# A minibinder against an SCP-2 sterol transfer family protein

The surface our binder covers is mostly helical, with a strand and some loop alongside. It mixes exposed hydrophobic side chains with charged and polar ones, and it belongs to an SCP-2 sterol transfer family protein from Larsenimonas, possibly a single domain of it.

Target sequence: MKLRFVLWMLGQLLKRAWRRQPEFRDAVAEKGPLHFGIGLEDLSVARHYHLHADGVEAGEGLPISTQLELRFRDADAAVAFLKRPSPRHFREALMSHRLRVVGDVARLDTLQALLRYLRR

Starting minibinder, 87 residues: MSEADREAEREADRLDEELAKEVGDAKSMKEYVKKVMEFLEKQKGVSPKTKALVAKRYFYYGSFFGGEFDDPKAKEKFKRYLEKLAA

A model of the two together, with the target as the first chain:
């Protein structure tokens, strides 16, 4: 499975959560807006996501307006984490430099809170 | 973002590479916090701005870790340290 597809699917899951879950809409309105991105260090594959009171947008790249970026050393590291995201995997990826966090690190709290809504 | 902010980010990145190795084997938030504080206090020739930036990064990283790292007292100690560096 290619990283590009996984990142596209994340955008679809966020849009679906916004459409289907009033509690997600409320959380975004309360804790957001949040503009974050995920990609490779060389930016050959990257997507951004904007969560705000009026909806969810997603697109290619990491624009300057992103508040927080998760940058992975390579595609295997990115897919491995995104396939099974967990606090343990986050720590392991960070501490081994397979993952680097760029930007406003305080937004990690918001990201964590909002991503919980993507579980069934 | 100013040039000074970009320079502090680059210096913080260099420290982050070394600090991650220091805390990578930490088994609790208490040990993690101790190692971060000790590392930063040993740095000579590093600006207070850069130290504060690295501390802020590791504070929020630690909030994500869960499990044995979910320790409110250790997190409060780290928060006080972060505030001290920002003063």
């Amino acid at each position: 499975m290619k990283l590009r597809f996984v990142l596209w699917m994340l955008g679809q899951l966020l849009k679906r959560a916004w459409r289907r879950q009033p509690e997600f809409r409320d959380a975004v309105a309360e804790k957001g807006p949040l503009h974050f991105g995920i990609g490779l260090e060389d930016l050959s594959v990257a997507r951004h996501y904007h969560l705000h009171a009026d909806g969810v947008e997603a697109g290619e790249g990491l624009p300057i307006s992103t508040q927080l970026e998760l940058r992975f050393r390579d595609a295997d590291a990115a897919v491995a984490f995104l396939k099974r995201p967990s606090p343990r995997h986050f720590r392991e990826a960070l501490m081994s430099h397979r993952l680097r966090v760029v930007g406003d690190v305080a937004r990690l709290d918001t990201l964590q809170a909002l991503l919980r809504y993507l579980r069934r | 973002m100013s040039e000074a902010d970009r320079e502090a980010e680059r210096e913080a990145d260099r420290l982050d590479e070394e600090l991650a190795k220091e805390v990578g084997d930490a088994k609790s938030m208490k040990e993690y916090v101790k190692k971060v504080m000790e590392f930063l206090e040993k740095q000579k020739g590093v600006s207070p701005k850069t130290k504060a930036l690295v501390a802020k990064r590791y504070f929020y990283y630690g909030s994500f870790f869960g499990g044995e790292f979910d320790d409110p007292k250790a997190k409060e100690k780290f928060k006080r340290y972060l505030e001290k560096l920002a003063a």

At the outset, the binder's helix 1 lies against the target's Met95, His97 and Arg100. Helix 3 reaches the stretch from Leu94 to Asp109, and the loop after it meets Phe90, Arg91, Leu108 and Gln112.

Nothing here is measured in a lab: every structure and outcome is a computational prediction. Each variant is built on the best design so far, the incumbent, and compared with it. Substitutions are always in the binder.

## Helix 3 and the adjoining loop

We begin with R57K/Y61R. In silico, its affinity falls far below the starting design's. The binder's Arg57 only grazes the target's Val105, but Tyr61 rests on Leu94, Val101 and Leu108. The variant has no reliable pose, plausibly because a charged arginine suits that greasy patch poorly.

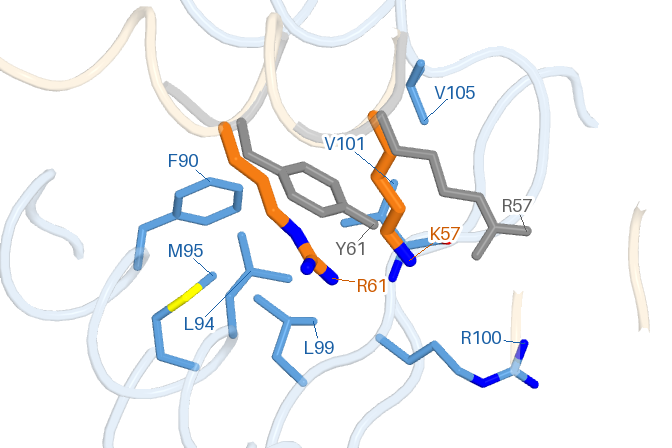
Y61R/R57K overlaid on the earlier pose near Leu94, Val101 and Val105, with old side chains gray, new ones orange and target residues blue. Each close-up shows one of several predicted models, with close polar atoms joined by dashes; the description keeps to bonds found in a majority of the models.

When we model K56N/F65M, the complex is severely destabilized. In the incumbent, Lys56 lies against the target's Val105, and Phe65 against Phe90 and Arg91. Asparagine shortens one side chain and methionine replaces a rigid ring with a flexible chain. With no dependable pose, we cannot tell which matters.

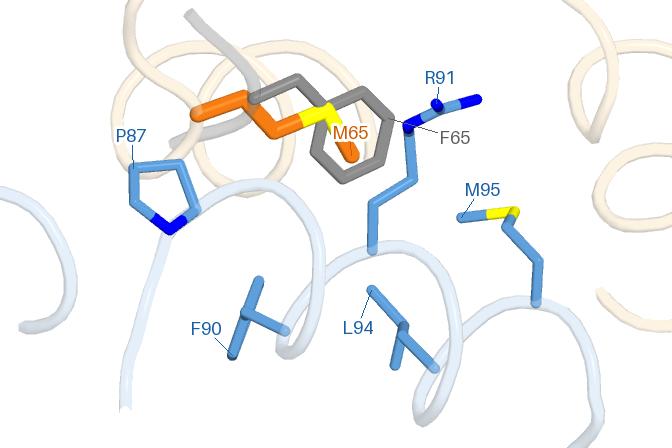
F65M beside the target's Phe90 and Arg91.

Y60F/F65K/F69I is a large predicted loss for binding. Tyr60, which covers the target's Val105, Ala106 and Asp109, gives up its hydroxyl, and two rings that touch Arg91 disappear. The model cannot place this binder confidently. A lysine near that arginine may add repulsion.

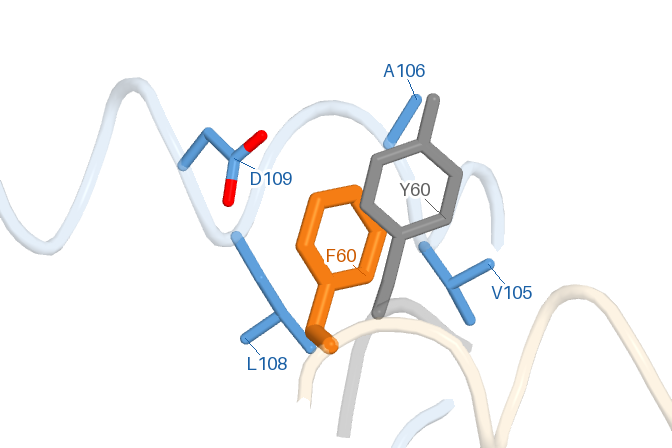
Y60F overlaid on the earlier pose, by Val105, Ala106 and Asp109.

In the model, G24K/F64Y/F65D makes the binder stickier toward the target. Gly24 hardly reaches the target's Arg91 and Met95, whereas Lys24 packs against Met95, as Tyr61 now does too. Tyr64 keeps the old ring's contacts with Phe90 and Gln112, trading Leu108 for Pro87. Asp65 gives up the packing on Phe90 and Arg91 and merely brushes Pro87, though its charge may suit this arginine-rich area. All three pass into the new incumbent and share the credit.

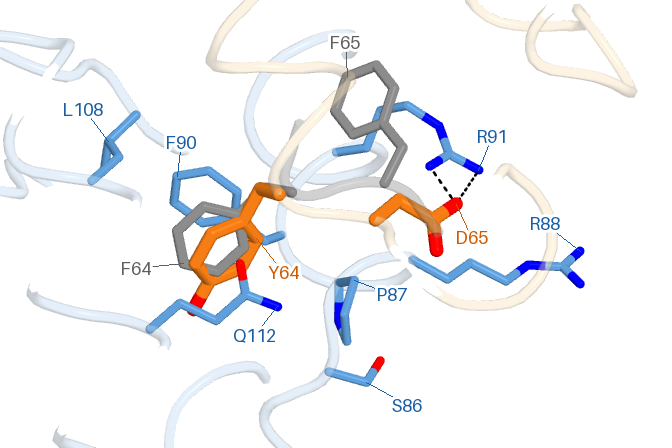
F64Y/F65D among the target's Pro87, Phe90, Arg91 and Gln112.

## The flanks at Arg88, Arg91 and Met95

In the E17Q/E68D variant, predicted recognition of the target is far poorer. The incumbent's Glu17 skims the target's His97, and Glu68 forms a salt bridge with Arg88. Aspartate keeps the charge with less reach, which might strain that bridge, but no trustworthy pose emerges to test the idea.

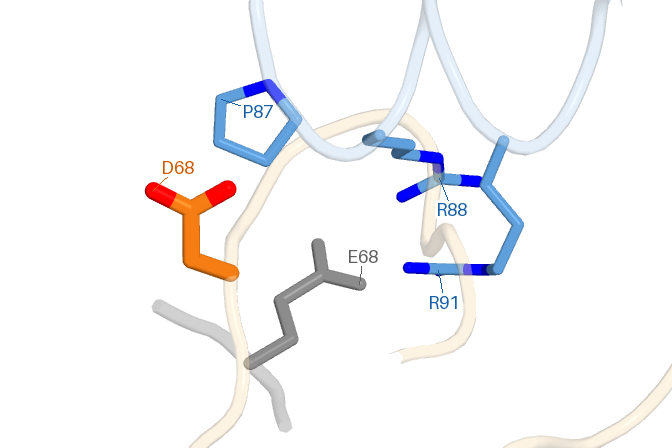
E68D overlaid on the earlier pose, near Arg88 and Arg91.

The Y32Q/Y60F/D65W variant probably binds much worse, by prediction. Tyr32, in helix 2, has no lasting target contact, though it could support the fold. Tyr60 again loses its hydroxyl beside the target's Asp109, and a bulky tryptophan replaces the small acid near Pro87. The pose is too uncertain to separate these effects.

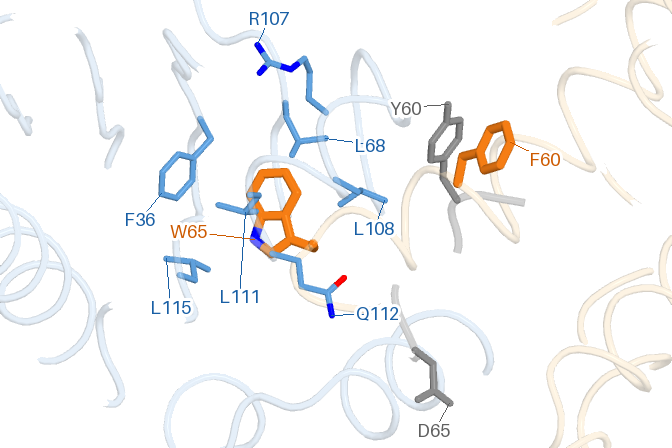
D65W/Y60F overlaid on the earlier pose, with the target's Leu108, Leu111 and Gln112.

For Y58V/E68Q, computed affinity drops steeply relative to the incumbent. Tyr58 packs against the target's Met95, which valine may be too short to reach. Glutamine at 68 cannot keep the salt bridge to Arg88. Either could explain why no convincing complex forms.

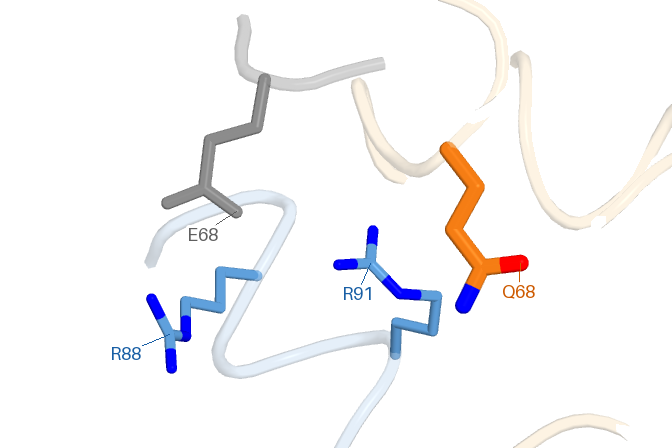
E68Q overlaid on the earlier pose, near Arg88 and Arg91.

Modeling V23Y/D65Q/F69E gives a strongly destabilized complex, with no settled pose. Val23 sits against the target's Met95, where tyrosine may be too large. Asp65, near Pro87, loses its charge, and an acid replaces the Phe69 ring on Arg91. Offering an arginine an opposite charge is not enough in this combination.

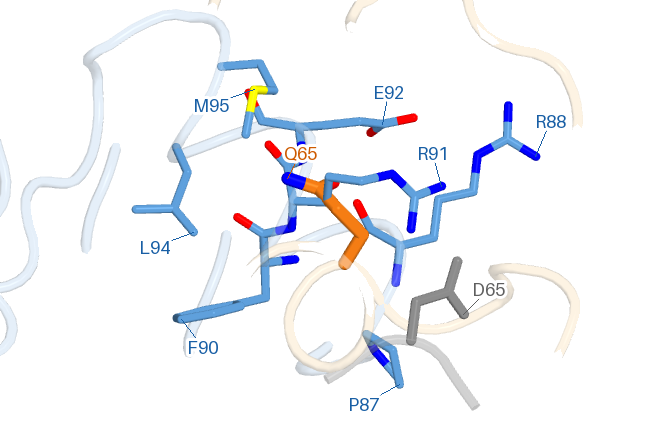
D65Q overlaid on the earlier pose, near Pro87, Arg88 and Arg91.

K24E/F69N is expected to be a heavy loss for binding. Lys24's long hydrocarbon stem lies on the target's Met95, and Phe69 offers Arg91 a flat face. Both replacements are shorter and polar, so lost packing is a reasonable guess, although the model finds no secure placement.

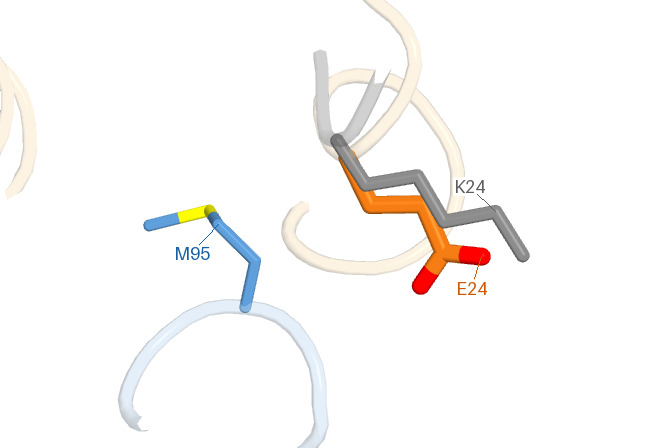
K24E beside the target's Met95.

R57W/D65Q leaves the modeled binder far less sticky. Arg57 only grazes the target's Val105, and Asp65 only grazes Pro87, so these contacts hardly explain why the pose becomes unreliable. Tryptophan may crowd helix 3, or the acid may matter more than its contacts suggest.

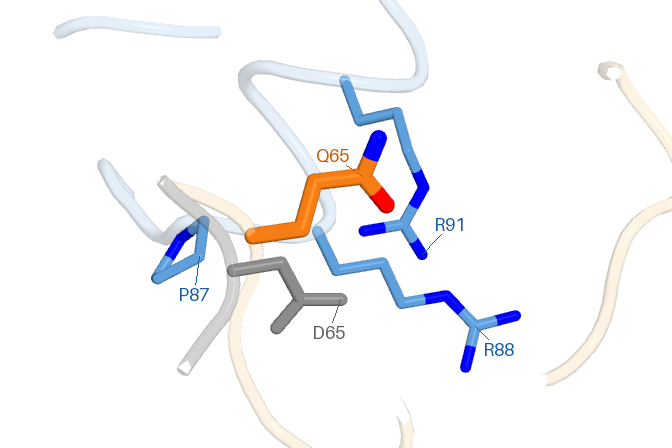
D65Q overlaid on the earlier pose, with Pro87, Arg88 and Arg91.

## Around His97, Met95 and Pro87

With E17Q/M29F, predicted recognition is far better. Where Glu17 skims the target's His97, neutral Gln17 packs against it. Position 29, in helix 2, has no steady target contact either way, so phenylalanine may act by firming up the binder's fold. E17Q also appeared in a variant that fared badly, so we cannot credit it alone. Both substitutions join the incumbent.

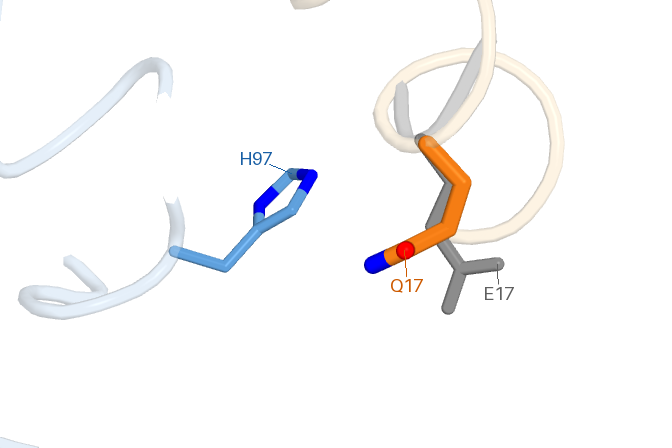
E17Q beside the target's His97.

The K24T/Y32F variant is predicted to bind worse. Lys24 packs on the target's Met95, while the shorter threonine scarcely reaches it. Tyr32 has a faint contact with Met95 in this incumbent, which phenylalanine does not hold. Thinner coverage of that methionine is the likely cost.

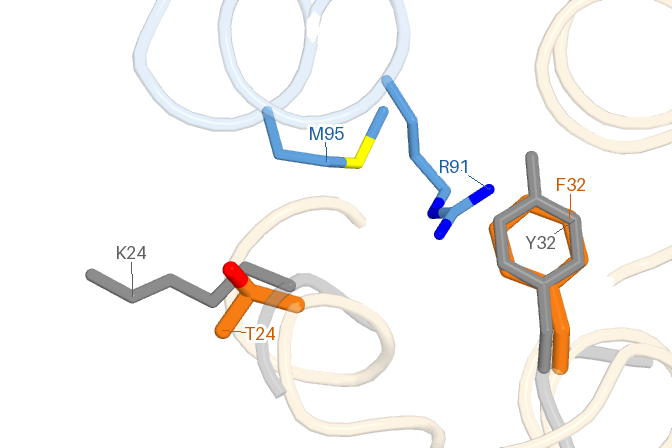
K24T/Y32F near the target's Arg91 and Met95.

In silico, the R57K/Y64M variant's affinity declines. Lysine at 57 grazes the target's Val105 just as arginine does. Tyr64 here touches Pro87 and Gln112, while Met64 touches Phe90 and Gln112. Rings stack well against proline, so losing that contact is a plausible cause, though not an isolated one.

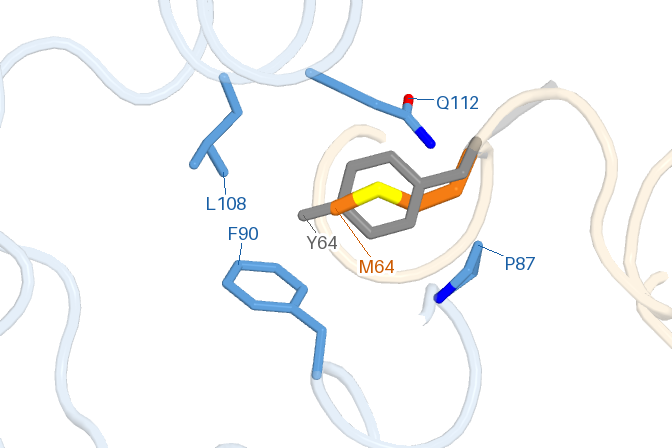
Y64M among the target's Pro87, Phe90 and Gln112.

When A20S/E68D is modeled, the complex is stabilized. Ser20 keeps alanine's packing on the target's Met95 and adds a hydrogen bond to His97. Glu68 by now pairs with Arg91, and Asp68 preserves that salt bridge. The new hydrogen bond is the visible gain, but the two arrive together, and both are carried forward. The incumbent now holds E17Q and E68D, the very pair that did so poorly earlier: the surrounding sequence matters.

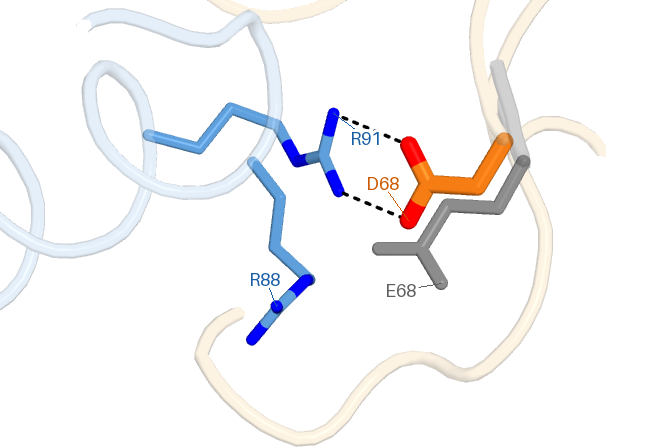
E68D near the target's Arg88 and Arg91.

K24F/S63A is a major computed loss for binding. Phe24 still packs on the target's Met95. Ser63 has no steady contact, whereas Ala63 touches Pro87, and the backbone at both 62 and 63 now hydrogen-bonds to Arg91. But Tyr64 loses Pro87, Phe90 and Gln112. The loop seems to rearrange, and its new contacts apparently cannot pay for the displaced tyrosine.

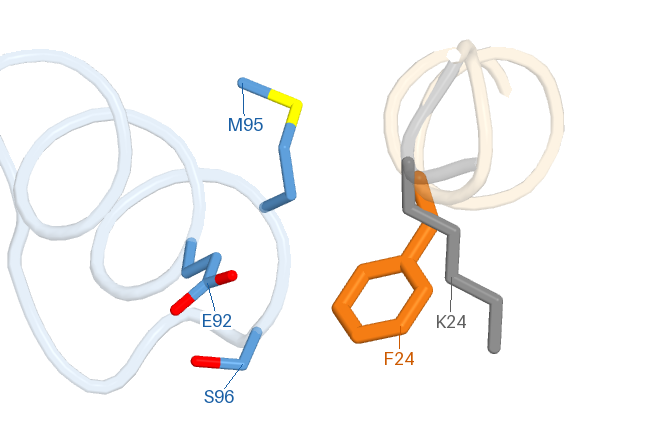
K24F beside the target's Glu92, Met95 and Ser96.

## The contacts at Val105 and Arg91

In the model, K56H/R57A/Y60L makes the binder much less sticky. His56 still meets the target's Val105, but Ala57 loses arginine's light touch there. Leu60 lands on Pro87, away from tyrosine's place over Val105, Ala106 and Asp109. The whole pose shifts, taking Gln17 off His97 and Ser20 off both Met95 and His97. Helix 3 seems to help position helix 1.

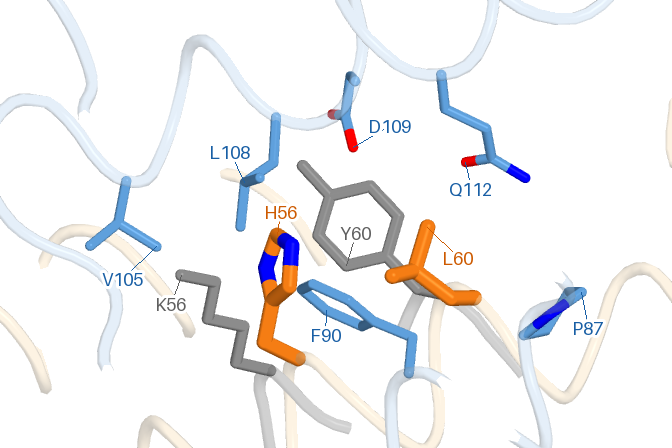
Y60L/K56H with the old binder overlaid on the new pose, near Pro87, Val105 and Asp109.

For K24I/Y60R/D68Q, predicted recognition is much poorer. Branched isoleucine replaces the lysine on the target's Met95, arginine replaces the ring over Val105 and Ala106, and glutamine removes the charge paired with Arg91. With three contacts disturbed and no credible pose, we cannot apportion blame.

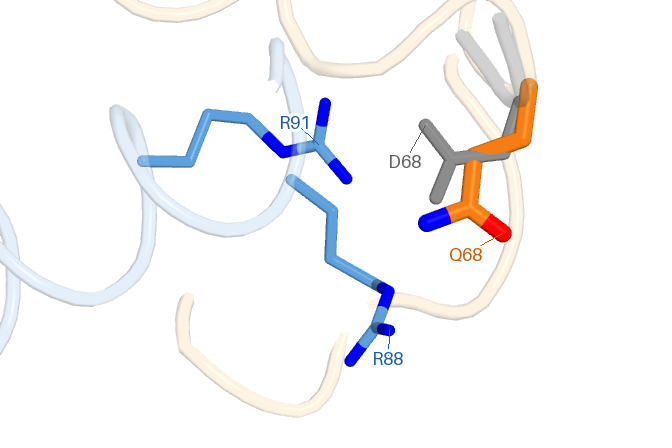
D68Q overlaid on the earlier pose, near Arg88 and Arg91.

The Y60W/F69Q variant probably binds far worse, according to the model, which cannot dock it with confidence. Tryptophan is aromatic but may not fit tyrosine's place on the target's Val105, Ala106 and Asp109. Glutamine, meanwhile, takes away the ring on Arg91.

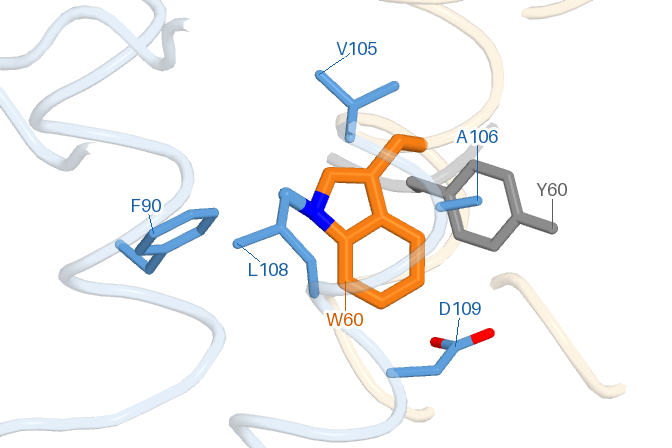
Y60W by the target's Val105, Ala106 and Asp109.

For D65V/D68E, computed affinity falls sharply. In the incumbent, Asp65's backbone hydrogen-bonds to the target's Gln112 and Arg116, whereas Val65 only brushes Pro87. A side-chain change may break backbone bonds by reshaping a loop. Glu68 keeps the negative charge yet hardly touches Arg91, so that salt bridge goes too.

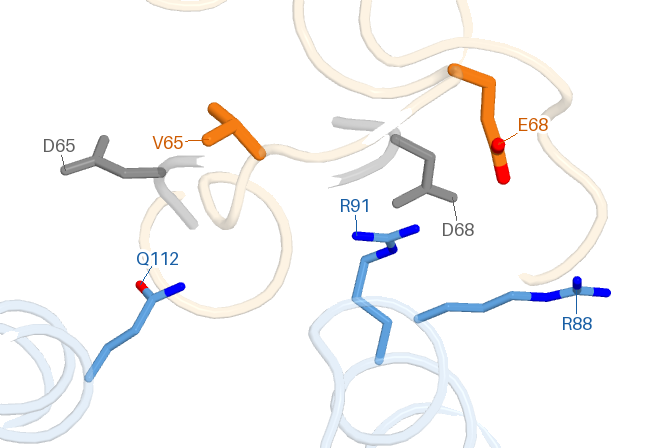
D68E/D65V near the target's Arg88, Arg91 and Gln112.

## What this target wants

The best design overall is the A20S/E68D variant, which carries E17Q/A20S/G24K/M29F/F64Y/F65D/E68D relative to the start. Its predicted binding is far better than the starting design's, and its interface is modeled with confidence.

Final sequence: MSEADREAEREADRLDQELSKEVKDAKSFKEYVKKVMEFLEKQKGVSPKTKALVAKRYFYYGSYDGGDFDDPKAKEKFKRYLEKLAA

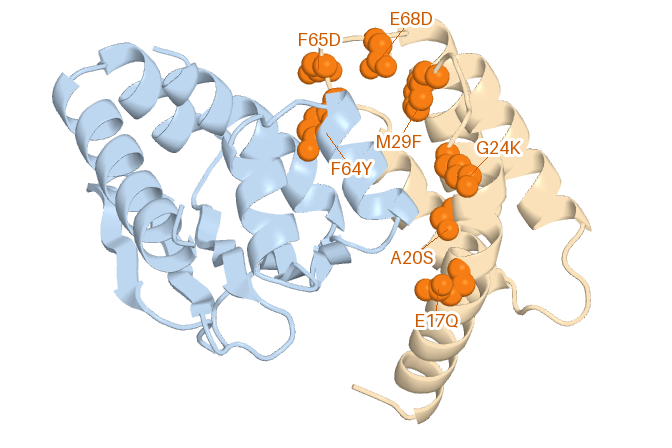
The final complex, with the target pale blue, the binder pale orange and side chains changed from the start as orange spheres.

The predictions favor tyrosines across the target's hydrophobic surface: Tyr58 on Met95, Tyr60 on Val105, Ala106 and Asp109, Tyr61 on Leu94, Met95 and Val101, and Tyr64 on Pro87, Phe90 and Gln112. Long lysine stems at 24 and 56 add packing on Met95 and Val105.

At the target's His97, they favor neutral polar partners, Gln17 and a small hydrogen-bonding Ser20. Among the arginines, they favor Asp65 with its backbone bonded to Gln112 and Arg116, Asp68 bridging to Arg91, and the Phe69 ring against that same arginine. Phe29 belongs to the favored set without steadily touching the target.

They disfavor replacing the tyrosines at 58, 60 and 61, displacing Tyr64, thinning the coverage of Met95, and giving up the loop's acids or Phe69. Every variant changes several residues, so these are preferences inferred from combinations, and whether any design really binds remains unknown.